# Nanobody mutations against a Natronoarchaeum DUF7344 domain-containing protein

Target sequence: MRSRENYATDAVFECLAESARRAVIEVLCDRTTATLDELADAVAEQGDTRGGPADRLVPELHHRHLPKLADAGLVEYDAEGGVVEATERTRAADVVAQSVEQCSLLSPDVDATGGEPVHLD

Starting nanobody: QVQLVESGGGLVQPGGRLRLSCAASGFTFPPRYMQWYRQSPGTERELVAAINLIYGSIDYGDSVKGRFTISRDNAKTTVYLEMNSLKPEDTATYYCSASRFSKQYWGRGTQVTVSS

Predicted structure:
């Protein structure tokens, strides 16, 4: 039914709307399995640490991000073991997020973060 | 601390060739993408080539297709740009860029000048 497919699609896009959840998906495409601490490090590397130190990132992953990703079937989260695993849907979600980011990186009109070009006279 | 170090720029005659290198270091997580951009004075920075280090896909800017080749060193986070059939229009500062987790890092650039 189109309504059910739209909800599933909406759930995936909702998951991809937050940079922290995209970082989780990226790590899992590299490693298949990651711990909460490893995922918190990935979120922190984005350079704008929301909520401060890594100890705030771990609770936020545990209570908000990983449950949302798991509900959408994008990860499997073993909360007791503190381990997160990729699913068959993780790579597809990464390809979607990558396609949007790749367009941004290839466009000369899209802002880049970081460095400054050097002029030569 | 993340560093991108470009090398291999220089002065070359039209029709010549150069090989640029970019070594990336200081990443906690390896970059997912590495790119070459270029910029001439008075122009906007443009994409020259990009490689996805995870999936292997490669893209080129239209003006360099068929003449430039991006490649990587599997043992290091280093990418190369082989530039063949160089033209005066290729004269620019060439910048290496690397991306991970939606954040982009830049090198200082290396000058390529194509002139008689």
């Amino acid at each position: 039914m189109r309504s059910r497919e739209n909800y599933a699609t909406d759930a995936v896009f909702e998951c991809l709307a937050e940079s922290a959840r995209r970082a989780v998906i990226e790590v899992l495409c590299d490693r298949t399995t990651a711990t909460l601490d490893e995922l918190a490090d990935a979120v922190a590397e984005q350079g704008d640490t929301r909520g401060g130190p890594a100890d705030r990132l771990v609770p936020e992953l545990h209570h908000r991000h990983l449950p949302k990703l798991a509900d959408a079937g994008l990860v499997e989260y073993d909360a007791e073991g503190g381990v997160v695993e990729a699913t068959e849907r993780t790579r597809a979600a990464d390809v979607v997020a990558q396609s949007v980011e790749q367009c941004s990186l290839l466009s000369p009109d899209v802002d880049a973060t970081g460095g400054e070009p050097v002029h030569l006279d | 601390q993340v560093q991108l170090v470009e090398s291999g720029g220089g002065l070359v005659q039209p029709g010549g060739r150069l090989r640029l290198s970019c070594a990336a270091s200081g990443f906690t997580f390896p970059p997912r993408y590495m790119q070459w951009y270029r910029q001439s004075p008075g122009t906007e920075r443009e994409l020259v080539a990009a490689i996805n280090l995870i999936y292997g896909s490669i893209d080129y800017g239209d003006s360099v297709k068929g003449r430039f080749t991006i490649s990587r060193d599997n043992a290091k986070t280093t990418v190369y740009l082989e530039m063949n059939s160089l033209k005066p229009e290729d004269t620019a500062t060439y910048y290496c860029s690397a991306s991970r987790f939606s954040k982009q890092y830049w090198g200082r650039g290396t000058q390529v000048t194509v002139s008689s």

The starting design sits on a largely acidic, helical surface that includes target Glu26, Asp30, Glu45 and Asp94, alongside nonpolar Ala23, Val27 and Ala42. Numbering is sequential along each chain. All structures and outcomes here are computed, not measured. Each mutant is compared with the baseline, the best design so far.

## Mutant 1

Binder tyrosine 33 goes to isoleucine and arginine 100 to lysine. Tyr33 contacts target Gln98 and Gln102, while Arg100 forms salt bridges with target Glu26 and Asp30.

My read is a probable loss in affinity. The pose shifts, Ile33 has no stable contact, and Lys100 keeps only Glu26. Lysine may span the acids less well than arginine's broad guanidinium.

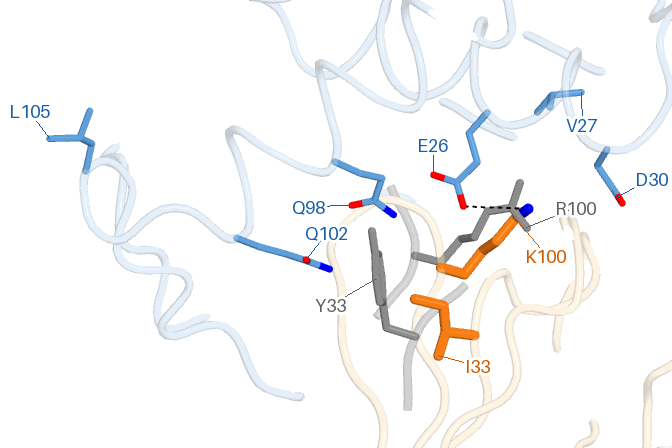
Positions 33 (isoleucine) and 100 (lysine) near target Glu26, Asp30 and Gln98, with old side chains gray, new ones orange and target residues blue. Each close-up shows one of several predicted models, with close polar atoms joined by dashes; the discussion ignores those that don't recur across predictions.

## Mutant 2

Serine 102 goes to aspartate and tyrosine 105 to histidine, both in CDR3. Ser102 hydrogen-bonds to target Glu101, and Tyr105 grazes target Glu45.

Predicted affinity holds level, so the baseline stays. Asp102 pairs with target Arg22 but lies near Glu26 and Glu101, so attraction and repulsion may cancel. His105 makes no lasting contact.

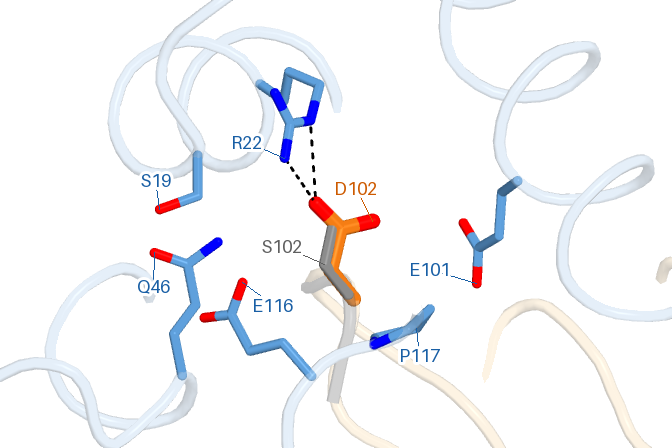
Serine 102 to aspartate, near target Arg22 and Glu101.

## Mutant 3

Isoleucine 54 goes to threonine and lysine 103 to arginine. Ile54, in CDR2, brushes target Asp30, and Lys103 brushes target Glu45 through Gly47.

This mutant is expected to bind more tightly and becomes the baseline. Thr54 remains marginal, while Arg103 hydrogen-bonds to the backbone of target Glu45. The pose shifts, bringing binder Tyr37 against target Pro108 and binder Asp59 to target Gln102, so the gain may be distributed.

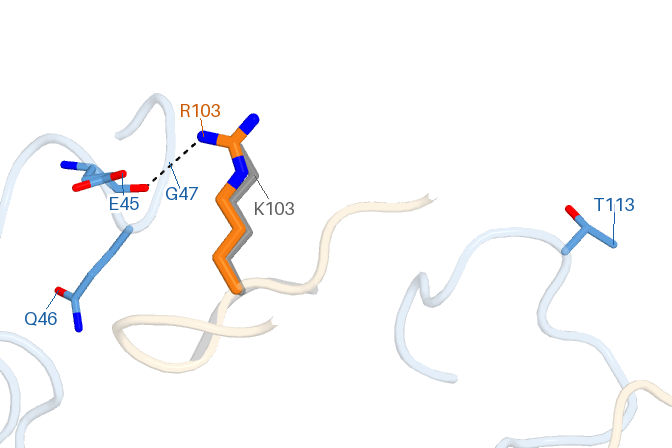
Lysine 103 to arginine, near target Glu45, Gln46 and Gly47.

## Mutant 4

Tyrosine 33 goes to asparagine and glutamine 104 to glutamate. Tyr33 now bonds to the target's Gln98 backbone and rests on Glu101, Gln102 and Leu105. Gln104 skims target Leu105.

I predict no real difference, and neither mutation is kept. Both new residues touch the target only lightly, suggesting that the ring at 33 is dispensable.

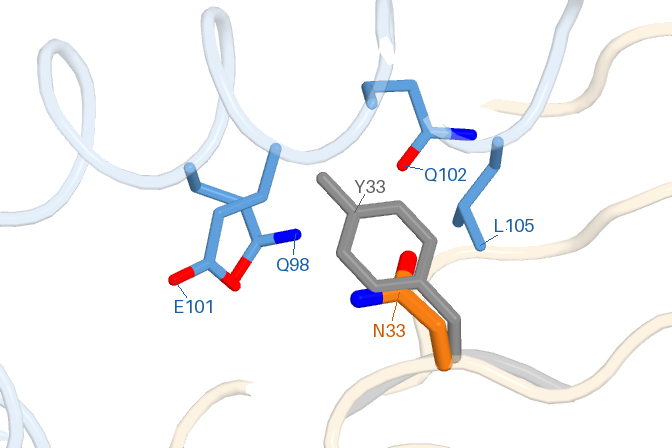
Tyrosine 33 to asparagine, near target Gln98, Gln102 and Leu105.

## Mutant 5

Phenylalanine 101 goes to serine and serine 102 to phenylalanine. Phe101 nestles among target Ala23, Glu26, Val27, Ala42, Glu45 and Gln46. Ser102 grazes target Arg22 and Glu101.

Predicted affinity drops sharply, and no reliable pose emerges. Serine probably leaves the ring's pocket unfilled, and a ring one position along may not fit.

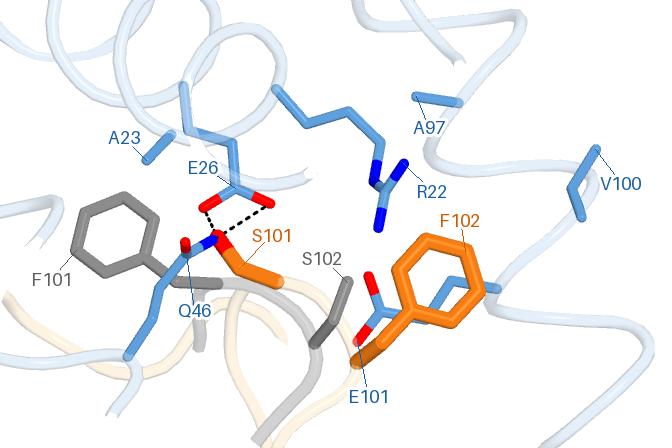
Phenylalanine 101 to serine and serine 102 to phenylalanine, with target Arg22, Ala23 and Glu26.

## Mutant 6

Serine 99 goes to tyrosine and serine 102 to leucine. Both serines lightly touch target Glu101, with Ser99 also near target Leu105.

The mutant is expected to fall far short of the baseline and cannot be placed with confidence. Added bulk may crowd this part of CDR3.

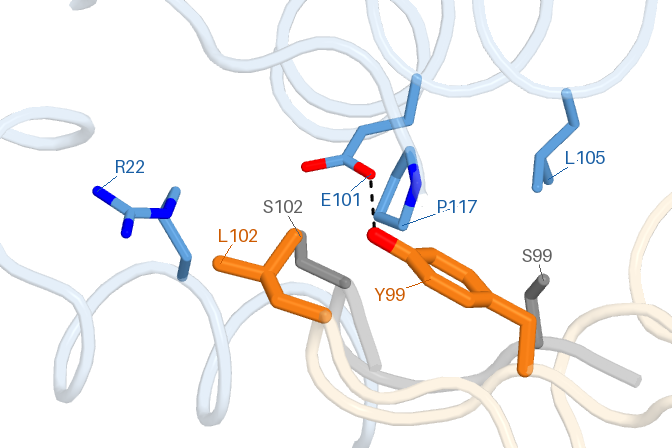
Serine 99 to tyrosine and serine 102 to leucine, with target Arg22, Glu101 and Leu105.

## Mutant 7

Arginine 32 goes to lysine and serine 99 to aspartate. Arg32, in CDR1, pairs with target Asp30 and Asp94 and bonds to the Glu26 backbone. Ser99 borders target Glu101.

I expect a large loss in affinity. In a shifted pose, Lys32 keeps Asp94 and leans on target Gln98, while Asp99 has no stable partner. The reduced acid network could be responsible, as could repulsion between Asp99 and target Glu101.

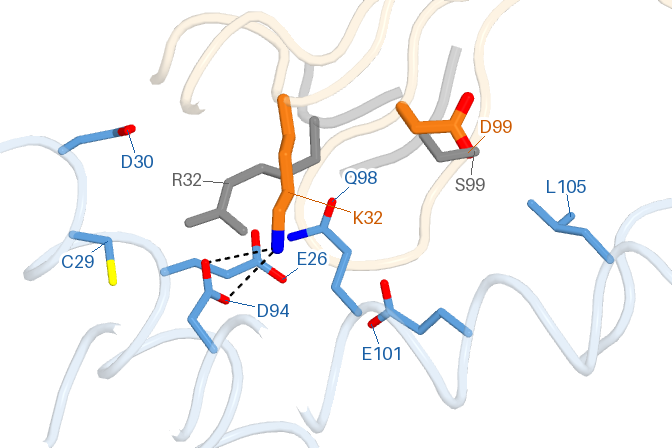
Arginine 32 to lysine and serine 99 to aspartate, with target Asp30, Asp94 and Glu101.

## Mutant 8

Tyrosine 55 goes to glutamine and arginine 100 to phenylalanine. Tyr55 lies against target Arg91, Asp94 and Val95, hydrogen-bonding to Asp94. Arg100 bridges target Glu26 and Asp30.

Modelled affinity falls steeply, with no trustworthy pose. Phenylalanine cannot balance the acids and glutamine lacks a packing ring, so either could contribute.

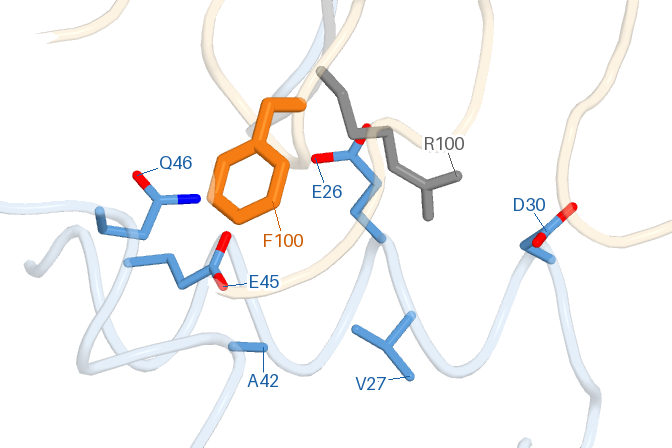
Arginine 100 to phenylalanine, near target Glu26 and Asp30.

## Mutant 9

Tyrosine 55 goes to phenylalanine and arginine 100 to threonine. Tyr55 bonds to target Asp94, and Arg100 pairs with target Glu26 and Asp30.

Binding is expected to be far weaker, and the pose is unresolved. Keeping the ring at 55 is not enough, perhaps because its hydroxyl and the charge at 100 are both gone.

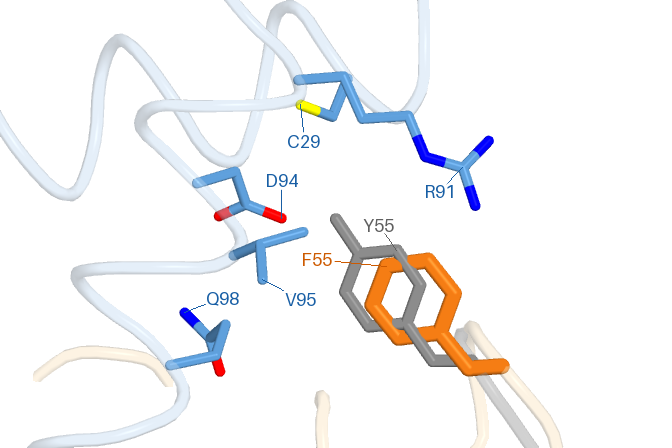
Tyrosine 55 to phenylalanine, laid onto the baseline pose near target Arg91, Asp94 and Val95.

## Mutant 10

Serine 99 goes to asparagine and arginine 100 to aspartate. Ser99 skims target Glu101 and Leu105, and Arg100 faces target Glu26 and Asp30.

My read is a probable large loss in affinity, with no dependable pose. Asp100 would likely repel the acids that arginine attracts, though Asn99 may also cost something.

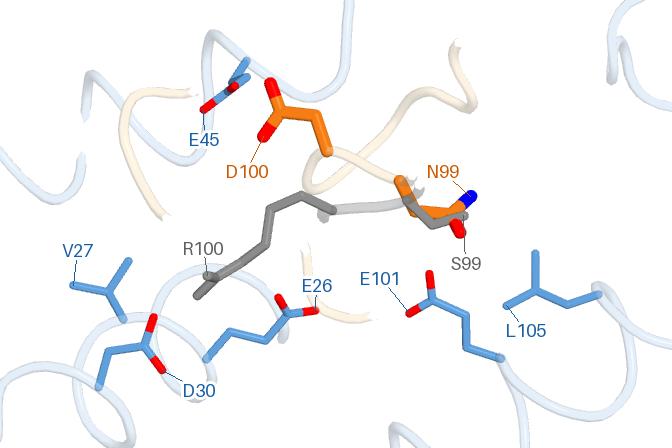
Serine 99 to asparagine and arginine 100 to aspartate, laid onto the baseline pose near target Glu26, Asp30 and Glu101.

## Mutant 11

Arginine 100 goes to phenylalanine and arginine 103 to threonine. Arg100 engages target Glu26 and Asp30, and Arg103 the target's Glu45 backbone.

Predicted affinity decreases greatly, and placement is uncertain. Every mutant replacing Arg100 fares worse, which points to that residue, although none isolates it.

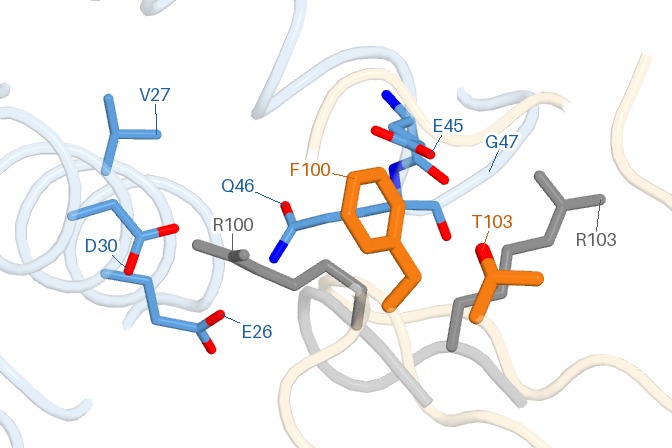
Arginine 100 to phenylalanine and arginine 103 to threonine, laid onto the baseline pose near target Glu26, Asp30 and Glu45.

## Mutant 12

Glutamine 35 goes to arginine and phenylalanine 101 to histidine. Gln35 brushes target Leu105, and Phe101 fills the pocket by target Val27 and Ala42.

The mutant is expected to trail the baseline badly, without a credible pose. Histidine may be too polar for the pocket, or Arg35 may suit Leu105 poorly.

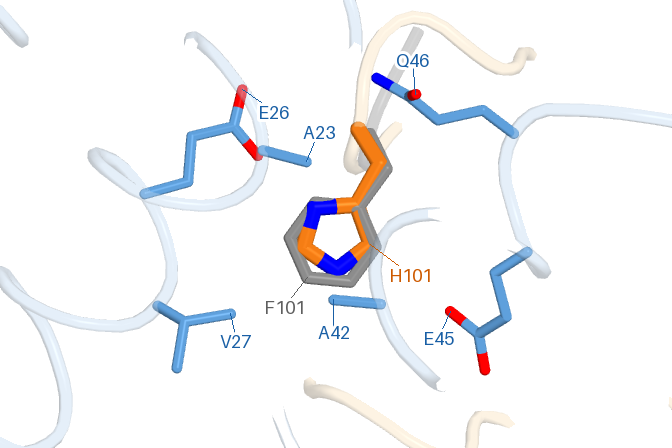
Phenylalanine 101 to histidine, among target Ala23, Val27 and Ala42.

## Mutant 13

Serine 102 goes to threonine and arginine 103 to lysine. Ser102 grazes target Arg22 and Glu101, and Arg103 bonds to the target's Glu45 backbone.

I predict weaker binding. Thr102 presses on Glu101, Lys103 loses the backbone bond, and binder Tyr37 releases target Leu105 and Pro108. This may partly undo the gain of mutant 3.

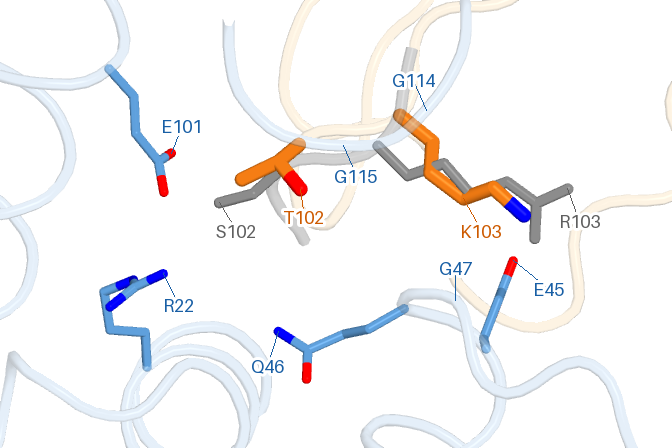
Serine 102 to threonine and arginine 103 to lysine, near target Glu45 and Glu101.

## Mutant 14

Phenylalanine 101 goes to tyrosine and tyrosine 105 to aspartate. Phe101 sits against target Ala23, Val27 and Ala42, while Tyr105 just reaches target Glu45.

Computed affinity is far lower, and no convincing pose appears. The pocket may not accept a hydroxyl, or Asp105 may repel Glu45.

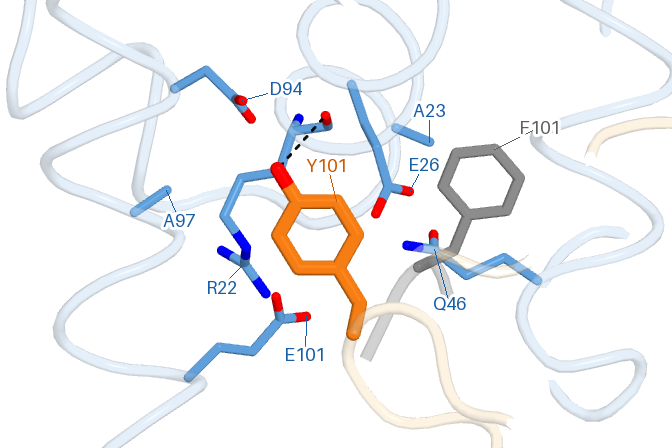
Phenylalanine 101 to tyrosine, with target Ala23, Glu26 and Gln46.

## Mutant 15

Proline 30 goes to glycine and tyrosine 33 to asparagine, both in CDR1. Pro30 has no stable contact, and Tyr33 touches target Gln98, Glu101, Gln102 and Leu105.

This mutant is expected to surpass the baseline in binding and replaces it. Gly30 makes no lasting contact, but Asn33 hydrogen-bonds to Gln98. Binder Thr28 and Thr54 gain bonds to target Glu45 and Asp30 respectively, and binder Arg32 trades Asp30 for Glu26. Since Asn33 gives no gain in mutant 4, glycine's flexibility may help the loop settle.

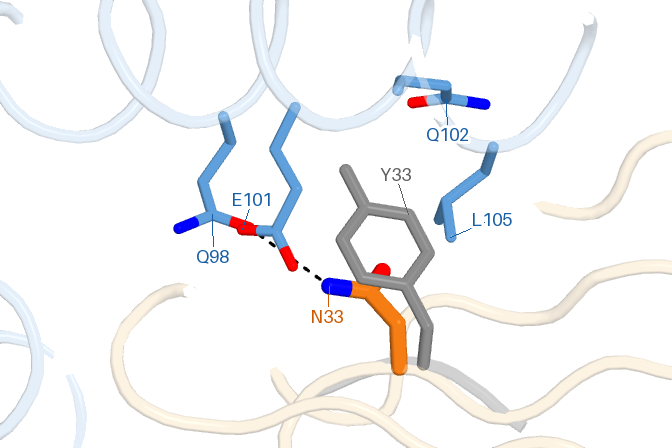
Tyrosine 33 to asparagine, beside target Gln98 and Gln102.

## Mutant 16

Serine 102 goes to glycine and arginine 103 to leucine. Ser102 brushes target Arg22, Glu26 and Glu101, and Arg103 now rests on target Gln46.

My read is a probable gain in affinity, and both mutations are kept. Gly102 bonds backbone to backbone with target Leu120, while Leu103 packs against target Gln46, Pro117 and His119. Framework Arg45 of the binder picks up target Pro108 and Ala112. Glycine plausibly makes room for the target's C-terminal tail, with leucine offering it a nonpolar surface.

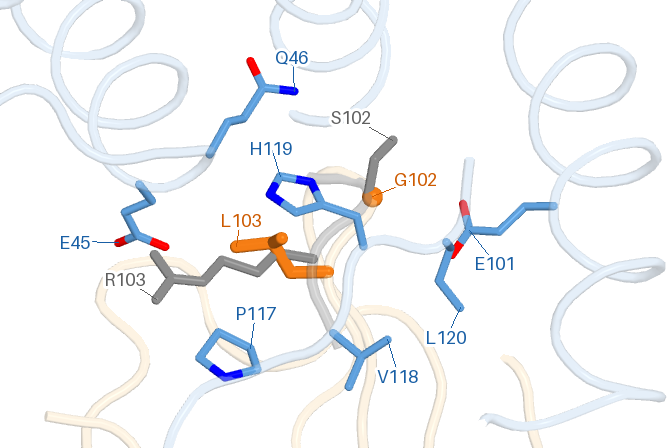
Serine 102 to glycine and arginine 103 to leucine, with target Gln46, Pro117, His119 and Leu120.

## The best design

Mutant 16 is best overall and is predicted to bind far better than the start, with a confidently modelled interface. It carries Gly30, Asn33, Thr54, Gly102 and Leu103.

Final sequence: QVQLVESGGGLVQPGGRLRLSCAASGFTFGPRNMQWYRQSPGTERELVAAINLTYGSIDYGDSVKGRFTISRDNAKTTVYLEMNSLKPEDTATYYCSASRFGLQYWGRGTQVTVSS

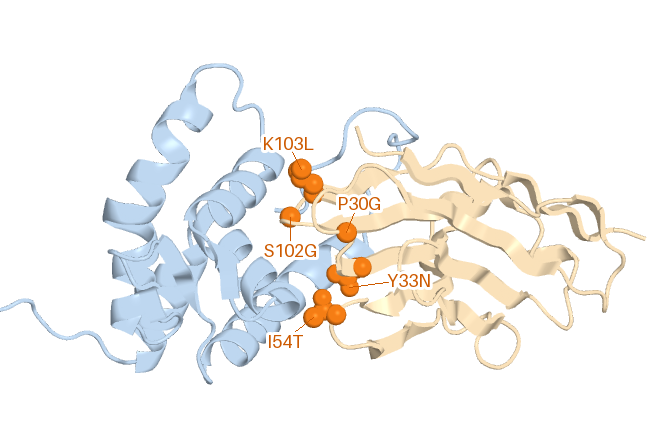
The final complex, with the target pale blue, the binder pale orange and side chains that differ from the start as orange spheres.

## What this target wants

The predictions favor arginines at binder positions 32 and 100, facing target Glu26, Asp30 and Asp94. They favor phenylalanine at 101 in the pocket by target Ala23, Val27 and Ala42. Binder Phe29 and Tyr55 flank this core, packing on target Val27 and Val95 respectively.

Around it, they favor glycine at 30 with asparagine at 33, threonine at 54, and glycine at 102 with leucine at 103. In the final model, binder residues 102 through 107 lie along the target's tail, largely through backbone bonds and packing.

They disfavor replacing Arg32 or Arg100, even with lysine, polar substitutes for Phe101, larger residues at 99, and bulky nonpolar ones at 102. Because the mutations come in pairs, these single-position preferences remain inferences.